# Designing a minibinder against ClpA

This site asks a binder to cover a patch of nonpolar side chains while accommodating the lysines, arginines and glutamates around it. Burying hydrocarbon is usually favorable, whereas taking water away from a charge is costly unless a partner replaces it. The target is ClpA from Actinomycetes, the ATP-binding subunit of the ATP-dependent Clp protease, and the binder is a 70-residue helical minibinder.

Target sequence: MFERFTKDARSAVVDAQQVARHAHSDQIDSRHLLVALAECAGPARTALADGGVDTAALVESARARIEAGDALDPAALAAVGIDLDEVTRATEATFGEGALARAGRTLRGRRKHIPFTPDAKKSLELALREAIRLGSKEIHGGHLLLGLTRGESPARTLLSDAGADVDRVRHLAEGSSRAA

Starting binder: PTPEEAFNMSYRLAREALDQLDKMSKKERRKRYKKLKREVRRIIASDPSELANIMMNMFIDLIDQILLNN

In silico complex, binder last:
Amino acid sequence: MFERFTKDARSAVVDAQQVARHAHSDQIDSRHLLVALAECAGPARTALADGGVDTAALVESARARIEAGDALDPAALAAVGIDLDEVTRATEATFGEGALARAGRTLRGRRKHIPFTPDAKKSLELALREAIRLGSKEIHGGHLLLGLTRGESPARTLLSDAGADVDRVRHLAEGSSRAA
Amino acid sequence: PTPEEAFNMSYRLAREALDQLDKMSKKERRKRYKKLKREVRRIIASDPSELANIMMNMFIDLIDQILLNN
């Protein structure tokens, strides 16, 4: 194939969608992508680990922050037609019928795709630009990590808060990408 | 298309859009975006593969960023 996403990069994009679905996020931001990269074997997780990041602790912290943010915006949940308190308190008959219909609609319908935030969209563009800059014929998770950390982003903030040397992580990711 | 073909097509089209970005006015970028988005949505409507759906929608977001926000 002339130019392509590698398996780990494809997995990261798919898994970021699932992270958002699990957390009931309205949008995918750079934090969801970082969780996906840190959980997936490949150049991004290797650069994080070699850079001294405890990826398990990072993922746990990132998921908690994502979930706390969504819990603090009940108006956004109401706007998409999900009322988690109402569904939870419903009787088993009502909960079963209403919850089943909502689960079916969420899995099959109008909420299949969760869009990226503007900053996450920028990170995807920057990942492409990093792959071009490094002369790579493919995009892998290392390029995605470089895109997430090239500028300010929620993911870069999470790494810094976890004590990561972001410049070292980026250097390690660049080294992996140039060898490709 | 297969999910892998959808990924590779999306990457190629995004790369081409980026390479041609400086040659297009804002008006031409909007026209290109609308055309690409329409083509992608047609593909989504014809192949509901979960993986392909996710990737083609990611592509819409990527071309939006490249063509409309630069």

Every structure and binding outcome here is a prediction, with no experiment behind it. Each round changes the best design so far, the incumbent, and is compared with it. All substitutions are in the binder.

## The nonpolar contacts of helices 1 and 3

Round 1. The Phe7Asp substitution is predicted to compromise affinity severely. In the incumbent, Phe7 on helix 1 rests against target Phe5 and Arg10. The variant has no reliable modelled pose, so the cause is an inference: a carboxylate may lose too much hydration beside the target's ring, even with an arginine nearby.

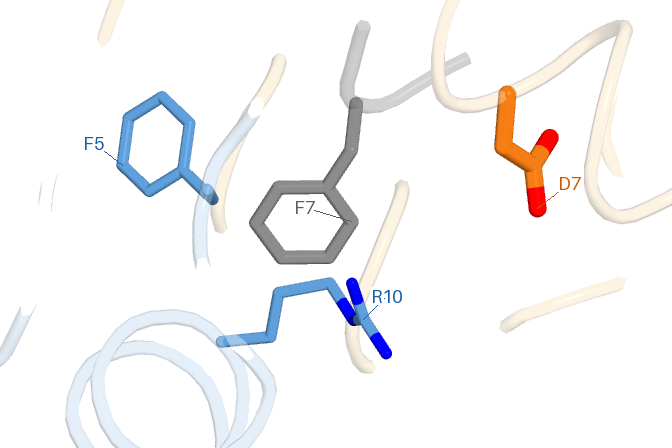
Phe7Asp is overlaid on the earlier pose, with the old side chain gray, the new one orange, and target Phe5 and Arg10 blue. These views use one predicted model apiece and draw its polar contacts as dashes; the text counts only contacts that most of the models share.

Round 2. With Ile54Tyr, binding is expected to decrease sharply relative to the incumbent. Ile54 on helix 3 lies against target Val14 and Gln17. The variant cannot be placed with confidence, but a long, rigid phenol may simply be too large for this spot.

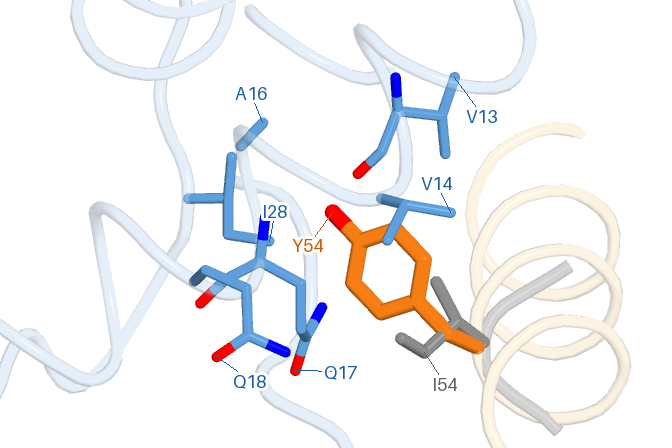
Ile54Tyr is overlaid on the earlier pose near target Val13, Val14, Gln17 and Ile28.

Round 3. The predicted outcome of Phe7Tyr/Met58Tyr is a large loss of binding. Binder Met58 normally nestles among target Phe5, Val13, Phe116 and Leu124, and Phe7 shares the Phe5 contact. Both substitutions bring hydroxyls toward nonpolar surface, which could be costly. With no dependable pose and two changes at once, neither can be singled out.

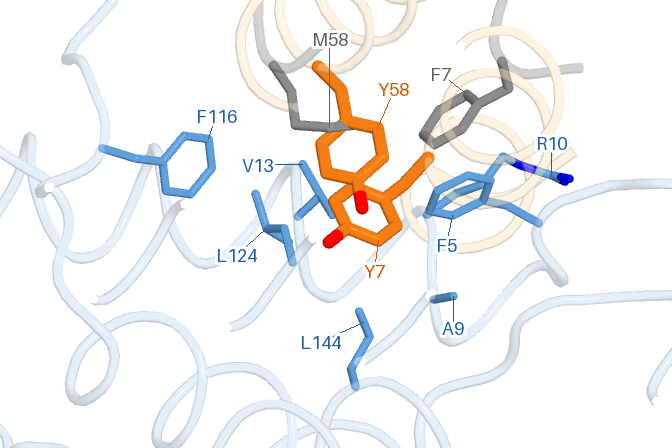
Phe7Tyr/Met58Tyr is overlaid on the earlier pose among target Phe5, Arg10, Val13, Phe116 and Leu124.

Round 4. Following Asn8Arg/Ile66Tyr, the binder is predicted to bind far more weakly. Asn8 on helix 1 originally touches target Arg4, and Ile66 on helix 3 touches target Glu125. Repulsion between arginines and crowding by tyrosine are both plausible, though no trustworthy pose is available to check either.

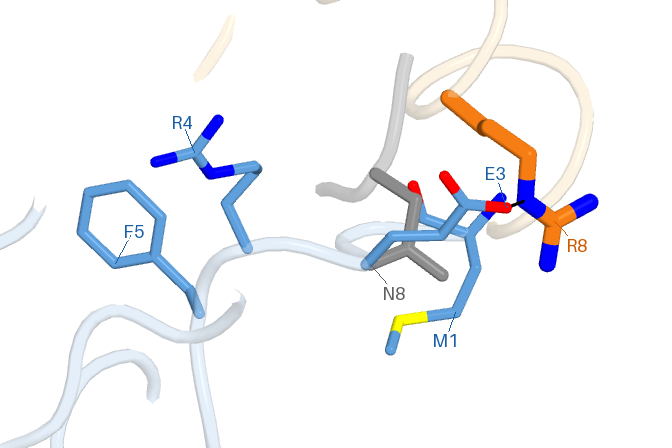
Asn8Arg is shown with target Met1, Glu3, Arg4 and Phe5.

Round 5. The Leu51Lys/Leu62Gln pair greatly compromises predicted affinity. On helix 3, Leu51 covers target Val14, while Leu62 meets target Leu124 and Glu125. Polar replacements probably suit those contacts poorly, but the variant's placement is uncertain and the two effects are inseparable. The starting design remains the incumbent.

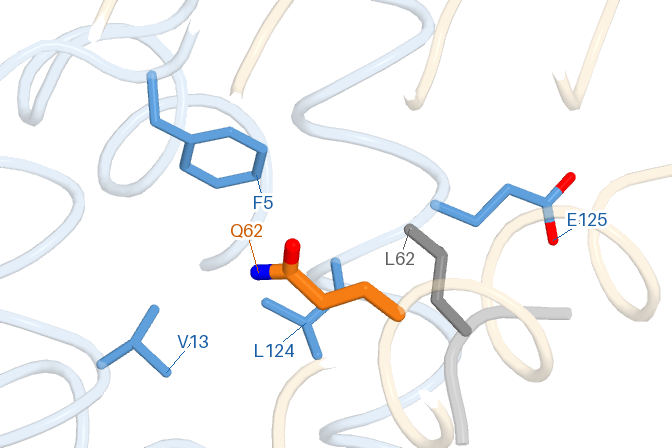
Leu62Gln is overlaid on the earlier pose beside target Phe5, Val13, Leu124 and Glu125.

## Helix 2 and the ends of helix 3

Round 6. With Leu51Pro/Asn53Asp, binding is expected to increase. Pro51 only grazes target Val14, and Asp53 gives up the asparagine's faint contact with target Lys112, while binder Met55 gains contact with target Phe5. Proline and aspartate both tend to suit the beginning of a helix, so the benefit may lie in how helix 3 is seated. Neither is tested alone, and both carry forward.

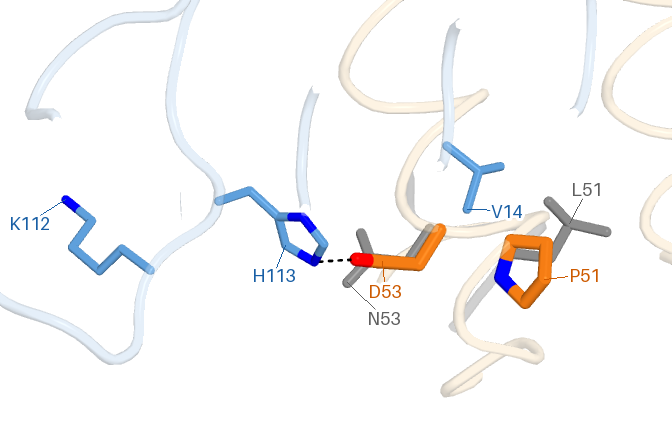
Leu51Pro/Asn53Asp is shown with target Val14, Lys112 and His113.

Round 7. The computed outcome of Ile44Tyr is a gain in binding. Neither residue at this helix 2 position makes lasting contact with the target, so the effect is presumably indirect. Binder Phe7 picks up target Ile139 and Pro51 settles onto Val14, while Tyr11 loses target Arg4 and Phe5, and Met55 loses Phe5. These mixed shifts do not clearly explain the gain. Tyr44 joins the incumbent.

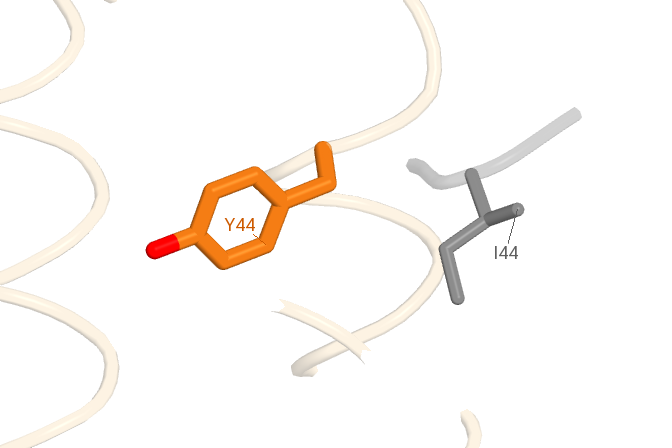
Ile44Tyr is shown with the old binder overlaid on the new pose and no target residue close enough to draw.

Round 8. Following Ile66Leu, the binder is predicted to bind more weakly. Both isomers touch target Glu125 from the far end of helix 3. Their different branching may matter, but the contacts do not account for the loss. Ile66 stays.

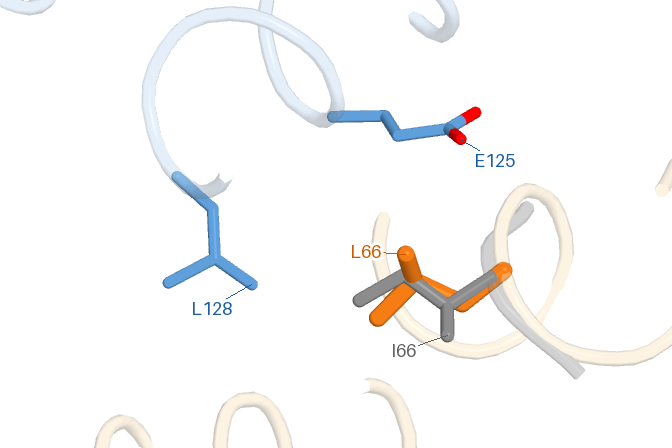
Ile66Leu is shown beside target Glu125 and Leu128.

## The central patch and its charged border

Round 9. The Tyr11Leu/Met58Phe pair is predicted to compromise affinity. Tyr11 on helix 1 reaches target Leu128, Glu138 and Ile139. Leucine keeps only Ile139 of these and otherwise lies against target Phe2, Arg4 and Phe5. Phe58 retains methionine's contacts with target Val13, Phe116 and Leu124 and adds Phe5. Either the loss of tyrosine's reach or a stiff ring at 58 could outweigh the new contacts, and the pair is dropped.

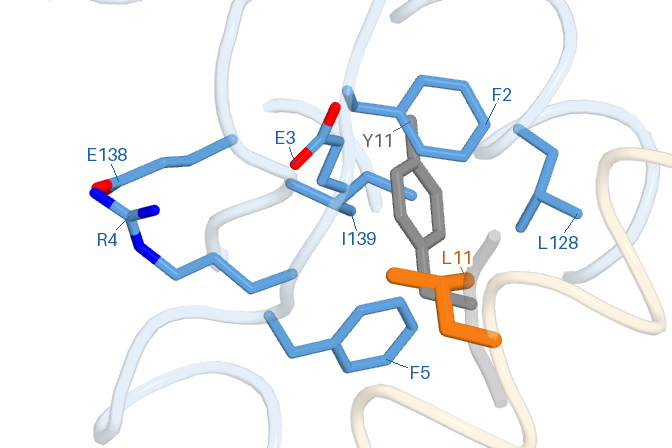
Tyr11Leu is shown among target Phe2, Arg4, Phe5, Leu128, Glu138 and Ile139.

Round 10. With Gln65Ala, binding is expected to fall far below the incumbent's. Gln65 on helix 3 lies along target Lys121, Lys122 and Glu125 and hydrogen-bonds to the glutamate. Alanine reaches only Lys121. Binder Asp61 and Asp64 gain salt bridges to that lysine, but these apparently cannot replace a long, neutral, polar side chain fitted between the charges.

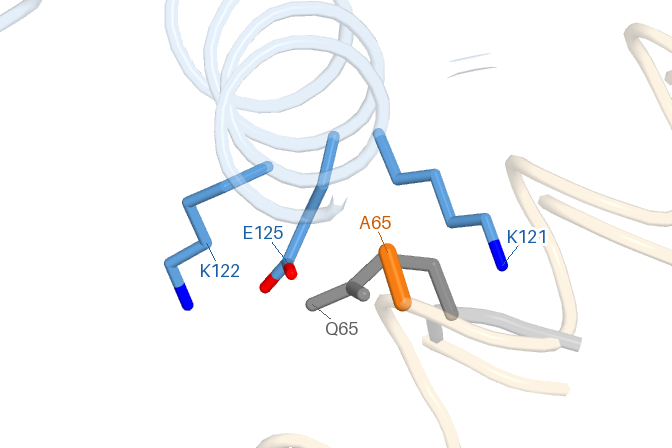
Gln65Ala is shown with target Lys121, Lys122 and Glu125.

Round 11. The modelled outcome of Met58Glu is a large loss of binding. Glutamate still touches target Val13 and Phe116 but loses Leu124. Since the two side chains are similar in length, the likely problem is placing a charge in a nonpolar pocket. A new salt bridge from binder Glu4 to target Arg4 does not rescue the variant.

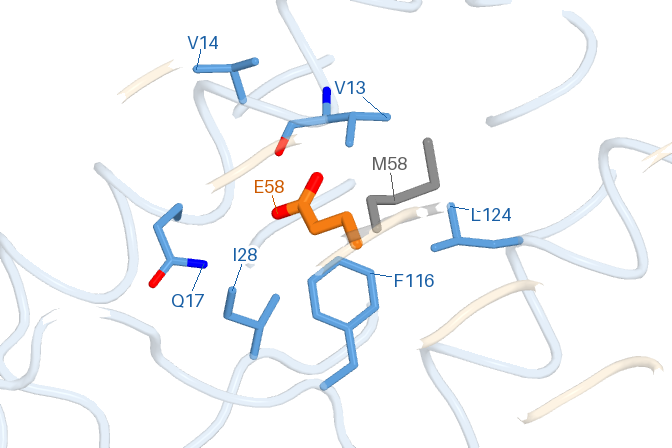
Met58Glu is shown among target Val13, Gln17, Phe116 and Leu124.

Round 12. Following Arg15Lys/Gln65His, the binder is expected to bind more weakly. Arg15 on helix 1 contacts target Leu128 and Ile132 and hydrogen-bonds to the Ser136 backbone, whereas lysine keeps only Ile132. His65 preserves glutamine's partners, including the hydrogen bond to target Glu125. That casts suspicion on the missing guanidinium, but histidine may contribute, since nearby binder Asp61 and Ile66 also lose contacts. The incumbent is unchanged.

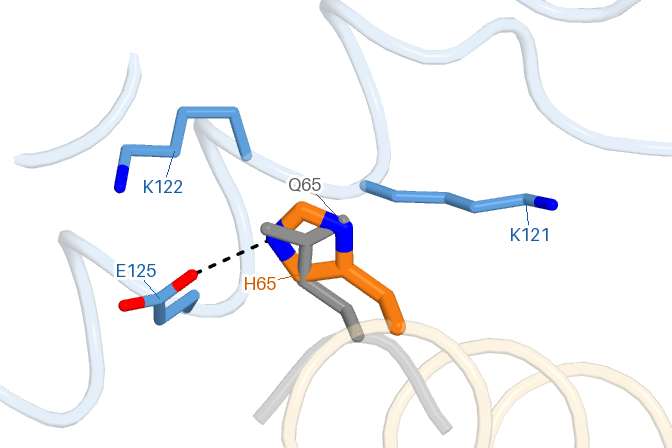
Gln65His is shown with target Lys121, Lys122 and Glu125.

## The flanks of the patch

Round 13. The Ile54Val/Asn57Tyr pair severely compromises computed affinity. The shorter Val54 keeps target Val13 and Gln17 but no longer reaches Val14. Tyr57 touches target His113, just as asparagine does. Poorer nonpolar coverage at 54 is a reasonable suspect, although added bulk at 57 cannot be excluded. Neither is kept.

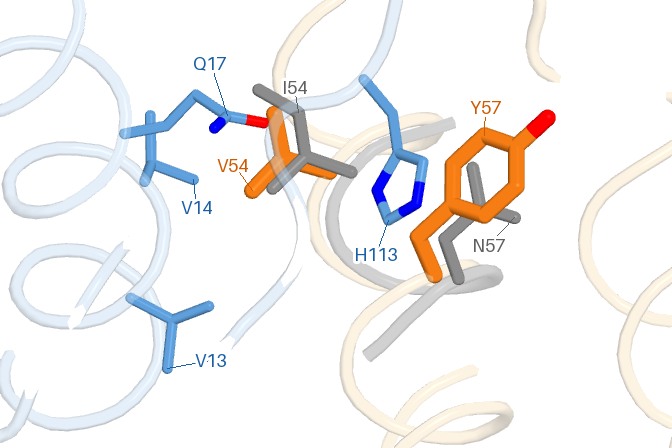
Ile54Val/Asn57Tyr is shown with target Val13, Val14, Gln17 and His113.

Round 14. With Leu18Val, binding is expected to stay about level with the incumbent. Valine at this helix 1 position loses target Arg129 but still covers Leu128 and Ile132, which suggests that the nonpolar contacts are sufficient here. The incumbent keeps Leu18.

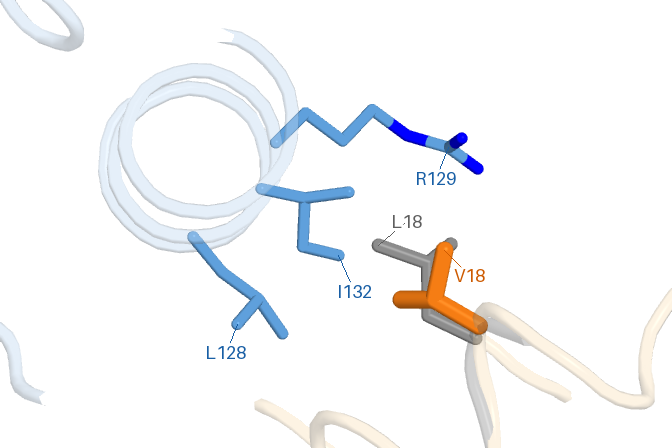
Leu18Val is shown beside target Leu128, Arg129 and Ile132.

Round 15. The predicted outcome of Phe7Ala is a gain in binding. Alanine keeps target Arg10 and gives up Ile139. Binder Asn8 now touches target Arg4 and hydrogen-bonds to the Phe5 backbone, and Tyr11 regains Arg4, although Ile66 loses target Glu125. A small side chain may let helix 1 settle closer to the target's N-terminal loop. This also suggests that aspartate's trouble in round 1 comes from its charge rather than the missing ring. Ala7 is kept.

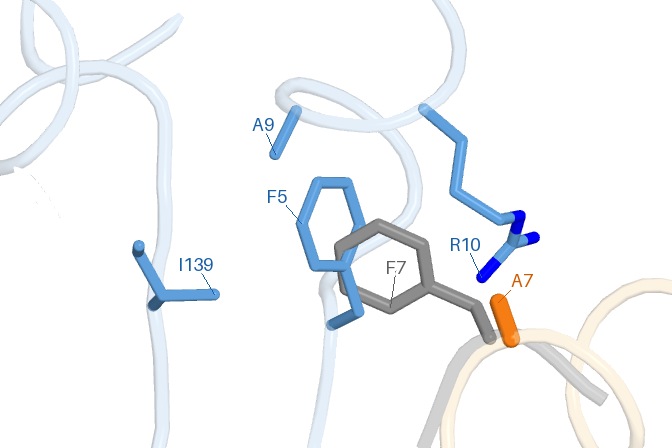
Phe7Ala is shown with target Phe5, Ala9, Arg10 and Ile139.

## The interface as a whole

The best design carries Phe7Ala/Ile44Tyr/Leu51Pro/Asn53Asp. It is predicted to bind far better than the starting design, and its interface is modelled with confidence.

Final binder: PTPEEAANMSYRLAREALDQLDKMSKKERRKRYKKLKREVRRIYASDPSEPADIMMNMFIDLIDQILLNN

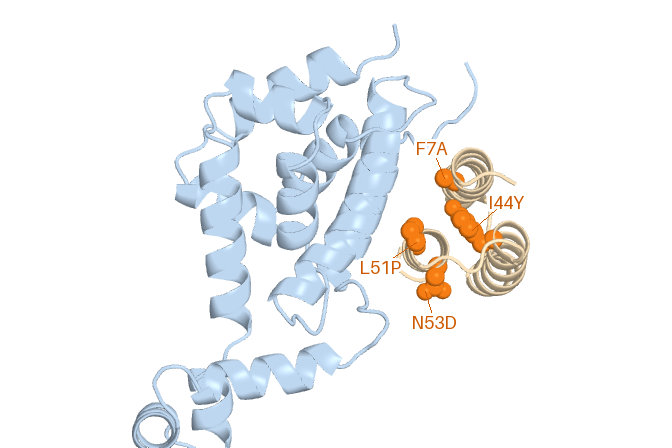
The final complex has the target in pale blue and the binder in pale orange, with side chains that differ from the start as orange spheres.

The predictions favor aliphatic or flexible nonpolar side chains along binder helix 3: Ile54 over target Val13 and Val14, Met58 among Phe5, Val13, Phe116 and Leu124, and Leu62 against Leu124. At the charged border, they favor a hydrogen-bonding Gln65 facing target Glu125, with isoleucine over leucine at 66.

On helix 1, they favor a small, uncharged residue at 7 and accept leucine or valine at 18. The long reach of Tyr11 and Arg15 looks useful, though the evidence for these, as for Leu62, comes only from paired substitutions. Tyr44 and the Pro51/Asp53 pair are favored despite little direct contact.

The changes to avoid, by these predictions, are a carboxylate at 7 or 58, a bulky ring at 54, and trimming Gln65 to alanine.